# Side-chain changes in a minibinder against EccD

The target is the type VII secretion integral membrane protein EccD from Eggerthella.

Target sequence, possibly a single domain of the protein: MRDEILVNVLLPATREAYDLWVPSALTVREASLLIARALASRAPARPDVVRGNALMSEDTGSLIDPSRVIGDIGLPHRARLVLV

Starting minibinder sequence: MKEIVRELDRLGGEIEREKNPKRRRRLKIKFSQILVRFINVFKEKNFYSGNVEEVMRKYSDEIEKTREIIERVRPYFGPEDVFILEFFYEVFFN

Structure prediction before any mutation:
């Protein structure tokens, strides 16, 4: 199992996508917070970190269970996710 | 946002009436996707407004109607899929 997984995260409001390395040991909830903070610190558009964050799979169109562990989901390399 | 709430209301009624577990599961998935759309539209409006309290106030009727729909369908959701309903509360009531 790799220590980190590459994901491609879309911010819907700006329609910009970012390639990010996410630790595979994090839950989806933890990963969504990490992603939100990482994008707020280096992207010109700031996600809404005040009101909950979640990850959606572009492929399924569904929210990913926040209690699942990133490394256990079976995400493909550069999986296409949406930060909701 | 009123159109999204109407669709959630329609799907909620279908979930309540559906007796076939496979059909109900498909309805719950669709309901969950539409609820994510409601949340995304809100976050987009919040992003452009920059004032969360104003956006919350402007759409308070839609938010409350959605909450009511969620509570009607909640008995049909379990540990495997209730997290989307809980996420709604996290966004709007936390």
């Amino acid at each position: 199992m790799r220590d980190e997984i590459l994901v491609n995260v879309l911010l819907p409001a700006t329609r910009e996508a970012y390639d990010l390395w996410v630790p595979s040991a994090l839950t989806v909830r933890e990963a969504s917070l990490l992603i939100a903070r990482a994008l707020a610190s280096r992207a010109p558009a700031r996600p809404d970190v005040v009101r909950g964050n979640a990850l959606m799979s572009e492929d399924t169109g569904s929210l990913i269970d926040p209690s699942r562990v990133i490394g256990d989901i079976g995400l493909p390399h550069r999986a296409r996710l949406v930060l909701v | 946002m009123k159109e999204i709430v109407r669709e959630l209301d329609r799907l909620g009624g279908e979930i309540e009436r559906e007796k076939n577990p496979k059909r109900r599961r498909r309805l719950k998935i669709k309901f969950s996707q539409i609820l994510v759309r409601f949340i995304n539209v809100f976050k987009e409006k919040n992003f452009y407004s920059g004032n969360v309290e104003e956006v919350m106030r402007k759409y308070s009727d839609e938010i409350e109607k959605t909450r009511e729909i969620i509570e009607r369908v909640r008995p049909y959701f379990g540990p495997e899929d209730v997290f989307i309903l809980e996420f709604f509360y996290e966004v709007f009531f936390n």

All structures and binding outcomes here are computed predictions, with no measured affinities behind them.

## Val52→Leu

Changing Val52→Leu in helix 3 of the starting binder is predicted to improve binding. Valine only grazes the target's Arg51, whereas leucine, one carbon longer, rests against it. Arginine has a hydrocarbon stem that suits a nonpolar neighbour, which may explain the gain despite two lost hydrogen bonds: binder Lys43 to the target's Arg51 backbone, and binder Asn46 to target Asp48. This variant becomes the parent, the design on which further changes are made.

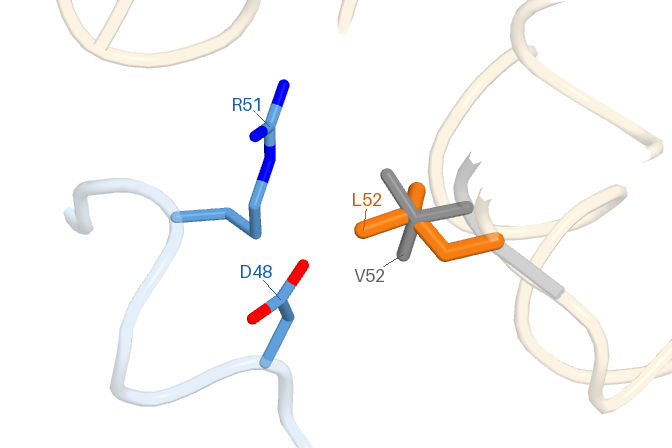
Val52→Leu is shown with the old side chain in gray, the new one in orange, and target residues Asp48 and Arg51 in blue. Here and below, any dashes link polar atoms that lie close in one sampled model; only those that persist from model to model count as bonds in the text.

## Ile84→Ala

Ile84→Ala, in helix 4, is predicted to impair binding severely. The parent's isoleucine makes only glancing contact with target Leu63, yet with alanine the binder cannot be placed reliably on the target. So light a contact hardly explains so large an effect, and the isoleucine may also support the binder's own helical packing. The parent is kept.

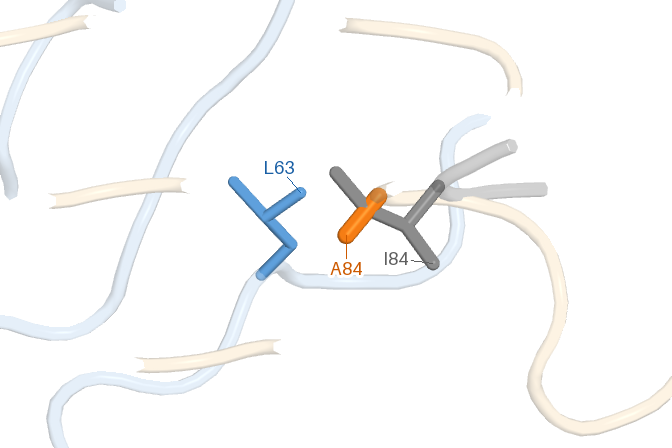
Binder position 84 carries Ile84→Ala beside target Leu63.

## Val36→Ala

In helix 2, Val36→Ala is predicted to impair binding greatly and is set aside. Valine lies against the target's Leu63 and Val84, and without it no dependable bound arrangement emerges. Alanine's lone methyl group is probably too short to cover these two hydrophobic side chains, leaving a gap where water was excluded.

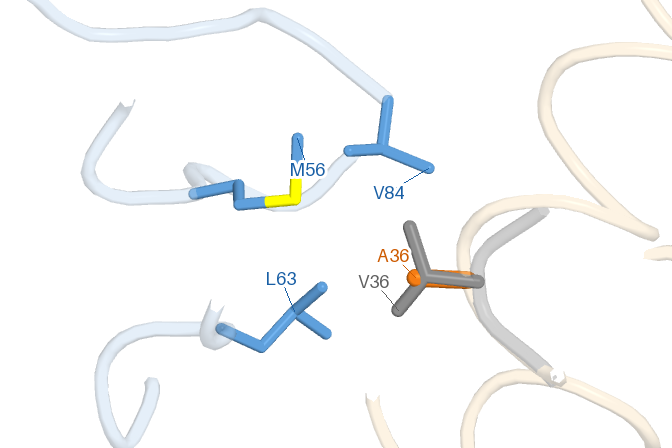
Val36→Ala appears with the target's Met56, Leu63 and Val84.

## Glu44→Tyr

The helix 2 change Glu44→Tyr is predicted to impair binding. Tyrosine presses against target Ala13, which glutamate only brushes, and binder Asn46 regains its hydrogen bond to target Asp48. However, binder Tyr48 loses its hydrogen bond to the Ala13 backbone, and binder Ile39 comes away from target Val84. The bulky ring seems to make its own contact at its neighbours' expense, so the parent stands.

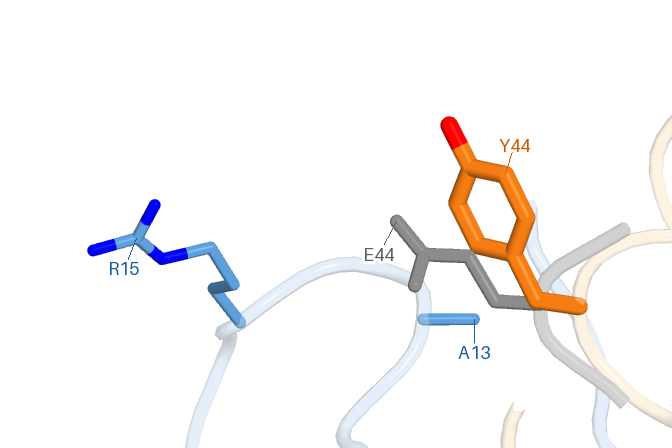
Target residues Ala13 and Arg15 are drawn alongside Glu44→Tyr.

## Ile84→Trp

Ile84→Trp is predicted to impair binding sharply. In place of isoleucine's light touch on target Leu63, there is now no trustworthy model of the complex. Tryptophan's double ring may be too big for the space at this point on helix 4. Taken with the alanine variant, this suggests a limited range of acceptable sizes. The change is not kept.

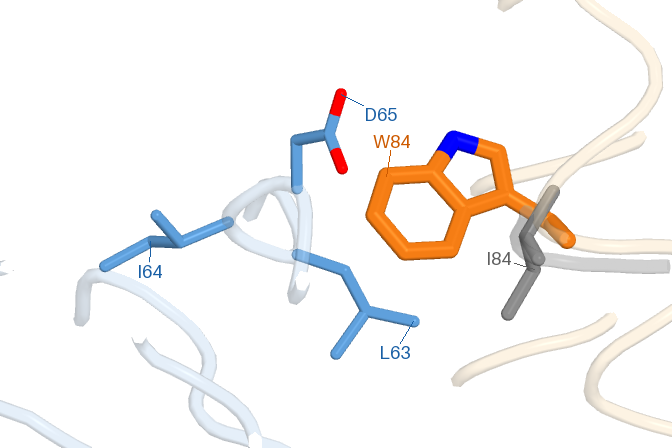
Ile84→Trp is seen near Leu63, Ile64 and Asp65 of the target.

## Glu90→Leu

Further along helix 4, Glu90→Leu is predicted to impair binding by a wide margin. Glutamate sits against target Gly52 in the parent, and in the starting design it also forms a salt bridge with target Arg29. The leucine variant has no well-defined placement on the target. Losing a negative charge near that arginine is a plausible cause, though the parent's contact alone does not establish it. Glutamate stays.

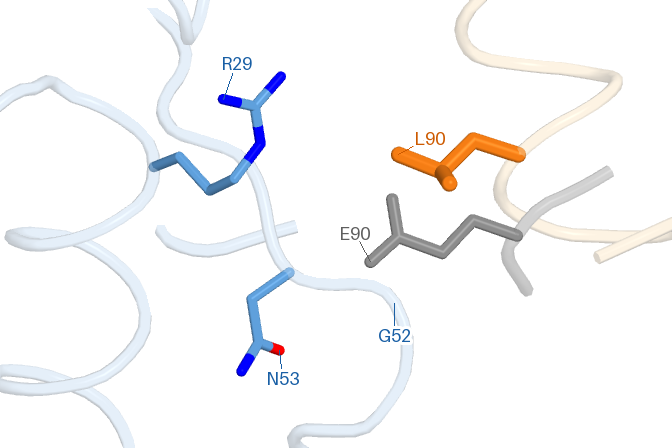
This view of Glu90→Leu includes target Arg29, Gly52 and Asn53.

## Ile84→Val

The binder change Ile84→Val is predicted to improve binding. Although one carbon smaller, valine settles against target Leu63 more fully than isoleucine does, while binder Ile39 loses contact with the target's own Val84. Valine keeps the branched shape that alanine lacks without tryptophan's bulk, and may let helix 4 seat more closely. This variant is the new parent, carrying Leu52 and Val84.

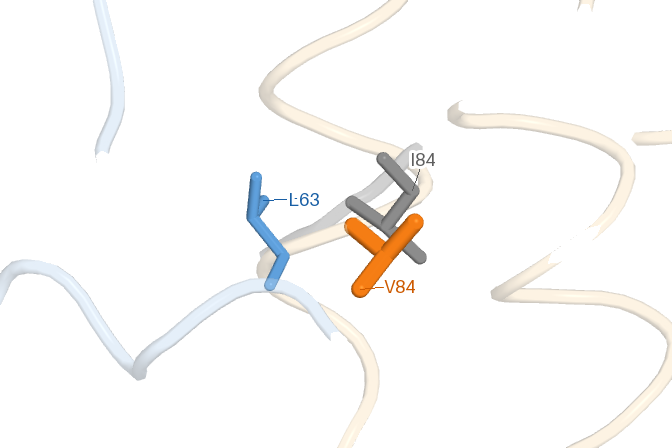
Ile84→Val is shown next to the target's Leu63.

## Met56→Arg

Met56→Arg, in the binder's helix 3, is predicted to impair binding. Methionine just reaches target Arg51, but arginine finds no lasting partner on the target, and binder Asn40 also loses its contact with target Val84. Repulsion between the new positive charge and Arg51 is a reasonable explanation. The parent keeps methionine.

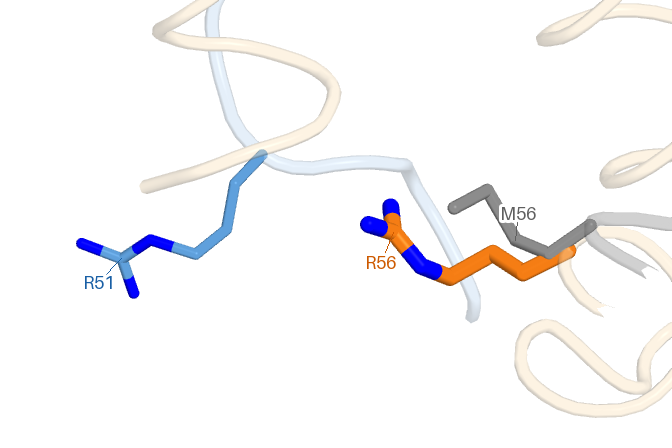
The binder's Met56→Arg change is drawn with target Arg51.

## Gln33→Arg

Making the change Gln33→Arg in helix 2 is predicted to impair binding. Glutamine hydrogen-bonds to the backbone of target Thr60, lies against Gly61 and hydrogen-bonds to Ser62. Arginine retains only the Thr60 bond. Its greater length may fit this stretch poorly, and its side chain only donates hydrogen bonds, whereas glutamine's amide can also accept them. The change is dropped.

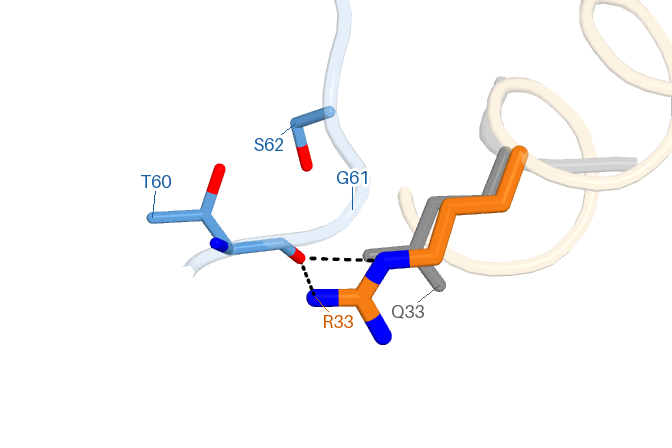
Gln33→Arg is pictured with target Thr60, Gly61 and Ser62.

## Phe83→His

Phe83→His in helix 4 is predicted to impair binding, leaving the parent in place. Phenylalanine spreads across target Leu63, Ile64, Asp65 and Pro66. Histidine adds a hydrogen bond to the Leu63 backbone but no longer touches Ile64. A polar ring must shed water to enter an interface, and the new bond probably fails to repay both that cost and the reduced packing.

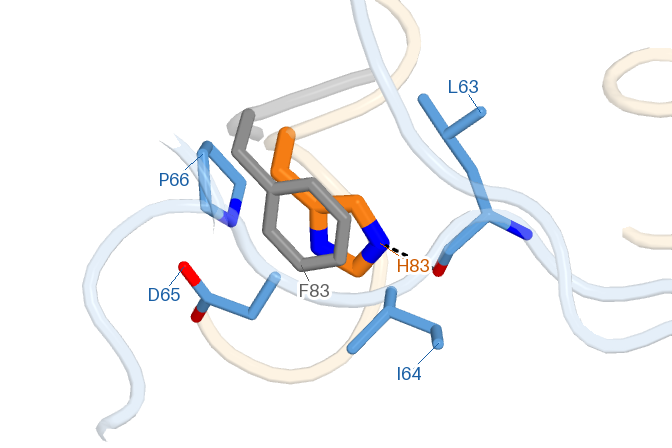
Phe83→His appears beside the target segment from Leu63 to Pro66.

## Lys43→Leu

On helix 2, Lys43→Leu is predicted to impair binding drastically. Lysine donates hydrogen bonds to the backbones of target Gly52 and Val84 and also leans on Val84. With leucine, no convincing bound structure is obtained. Leucine offers a hydrocarbon surface but has no amino group at its tip, so the missing hydrogen bonds are the likely cause. Lysine is retained.

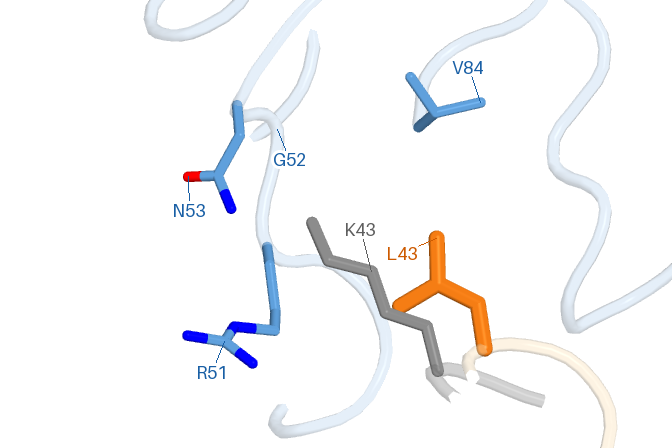
Target Arg51, Gly52, Asn53 and Val84 are shown with Lys43→Leu.

## Val36→Ile

Val36→Ile is predicted to impair binding and is not carried forward. Both side chains reach from helix 2 to target Leu63 and Val84, so the contacts do not explain the difference. One reading is that valine already fills the space, with isoleucine crowding it and alanine, at greater cost, leaving it partly empty.

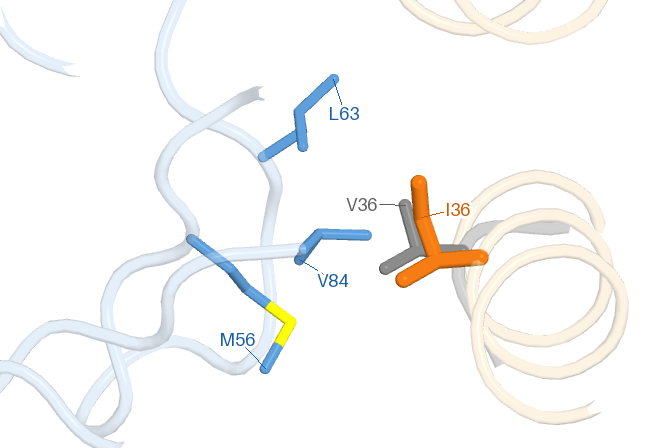
Val36→Ile is drawn among target residues Met56, Leu63 and Val84.

## Gln33→Ser

The shortening change Gln33→Ser is predicted to impair binding. Serine makes no persistent contact with the target, giving up glutamine's hydrogen bonds to Thr60 and Ser62 and its contact with Gly61. Since arginine also does worse here, polarity alone appears insufficient: the polar group probably needs to sit at a particular distance from helix 2. Glutamine remains.

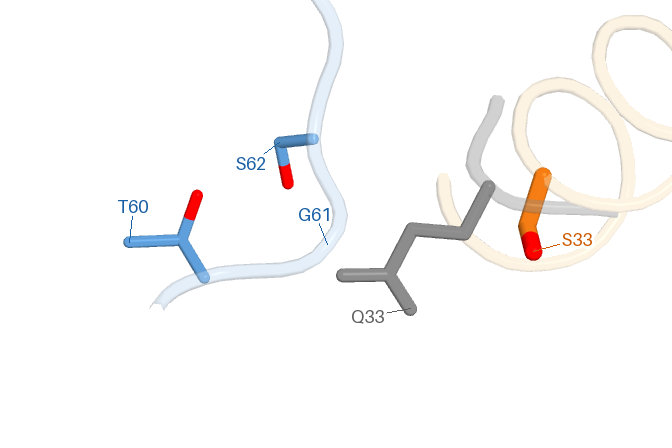
The target's Thr60, Gly61 and Ser62 accompany Gln33→Ser in this close-up.

## Glu90→Met

Glu90→Met is predicted to impair binding strongly. In the current parent, this helix 4 glutamate forms a salt bridge with target Arg29, whereas methionine merely skims target Arg51 and Gly52. The binder shifts position, so that its Val36 and Asn40 leave target Val84 and its Phe83 leaves target Ile64. Both nonpolar replacements fare badly, suggesting that the charge helps orient the binder. The parent is unchanged.

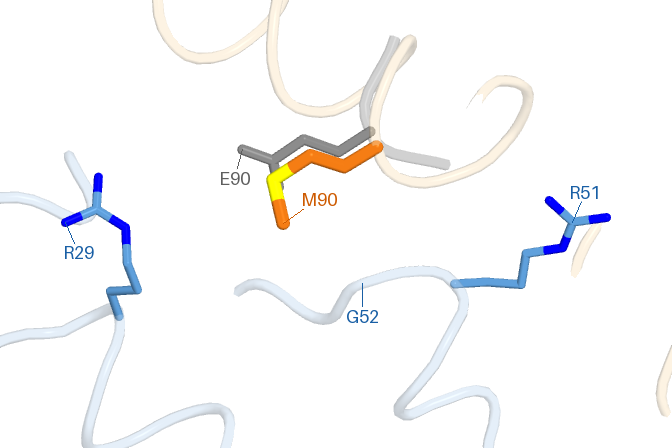
Glu90→Met is displayed with Arg29, Arg51 and Gly52 of the target.

## Asn40→Ile

In helix 2, Asn40→Ile is predicted to improve binding. Asparagine touches only target Val84, while isoleucine keeps that contact and reaches target Pro12 as well. Binder Ile39 also returns to target Val84. Proline and valine present nonpolar surfaces, which likely suit a branched hydrocarbon better than an amide that needs hydrogen-bond partners. Ile40 joins Leu52 and Val84 in the parent.

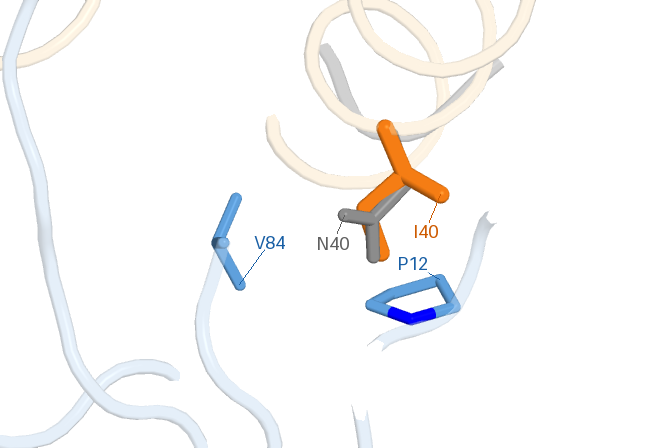
Asn40→Ile is seen with target Pro12 and Val84.

## Phe83→Gly

Phe83→Gly is predicted to impair binding heavily. Removing the ring erases this position's contacts along target Leu63 to Pro66, and binder Gln33 loses its hydrogen bond to target Ser62. Glycine may also loosen helix 4. The penalty is larger than with histidine, which keeps a ring, supporting the idea that covering this surface matters. The variant is discarded.

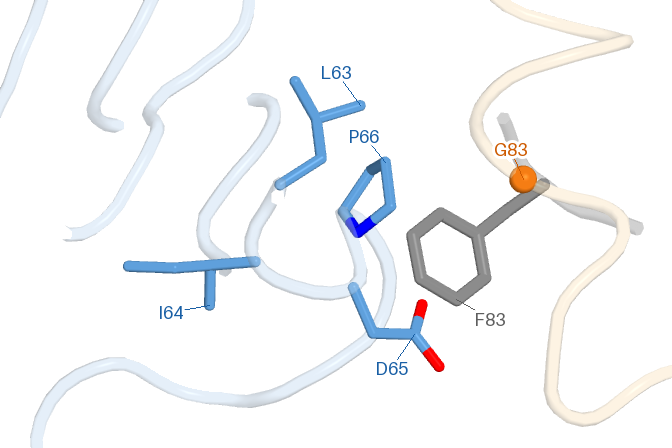
Phe83→Gly is shown against target Leu63, Ile64, Asp65 and Pro66.

## Glu44→Ala

Trimming a helix 2 side chain with Glu44→Ala is predicted to improve binding. In this parent, glutamate rests on target Pro12 and Ala13, while alanine touches only Ala13, so added contact cannot explain the gain. Alanine favors helices and avoids placing a charge against a nonpolar loop. Tyrosine also removes the charge but does worse, so small size probably matters too. The change is kept.

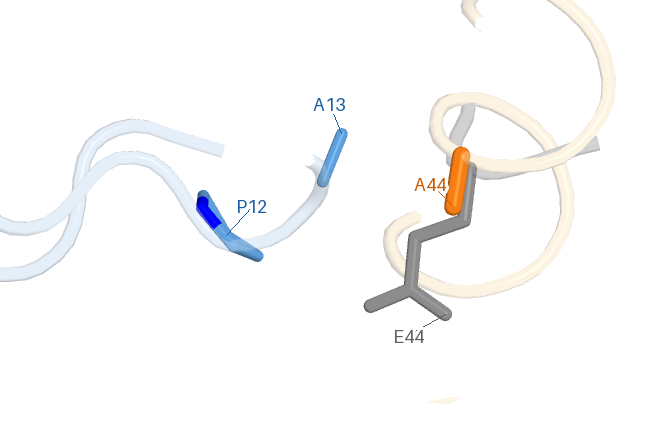
Glu44→Ala appears with the target's Pro12 and Ala13.

## The resulting design

The best design overall combines Val52→Leu, Ile84→Val, Asn40→Ile and Glu44→Ala. Together these changes are predicted to improve binding greatly over the start, and the interface is modelled with confidence.

Final sequence: MKEIVRELDRLGGEIEREKNPKRRRRLKIKFSQILVRFIIVFKAKNFYSGNLEEVMRKYSDEIEKTREIIERVRPYFGPEDVFVLEFFYEVFFN

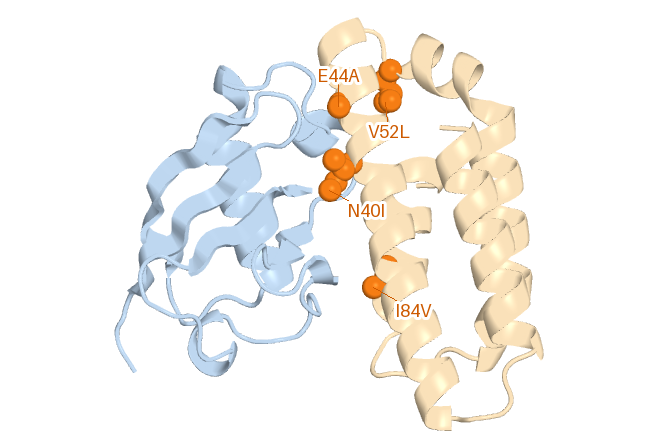
The whole final complex shows the target in pale blue and the binder in pale orange, with side chains that differ from the start as orange spheres.

## What EccD wants from a binder

The predictions favor a closely fitted hydrophobic face, formed by binder helices 2 and 4, over the target's Leu63 and Val84. Among the residues tried, valine is preferred at binder positions 36 and 84, isoleucine at 40 and phenylalanine at 83. Binder Ile39 and Phe87 add to this face, and Phe47 covers target Ala13, Thr14 and Ala45, although no variant tests these three.

Around this core, the predictions favor polar groups that reach the target's backbone: binder Gln33 for target Thr60 (along with a bond to Ser62), and binder Lys43 for target Gly52 and Val84. Binder Tyr48 and the backbone of Val91, both untested, supply further hydrogen bonds. A small alanine suits binder position 44 beside target Ala13. Leucine at binder position 52 and glutamate at 90 are also preferred, though neither holds a steady target contact in the final model.

For predicted binding, the costliest moves are stripping binder positions 36, 83 or 84 down to alanine or glycine, putting tryptophan at 84, and making 43 or 90 nonpolar. Also best avoided are extra bulk at 36 or 44, histidine at 83, arginine or serine at 33, and a positive charge at 56 near the target's Arg51.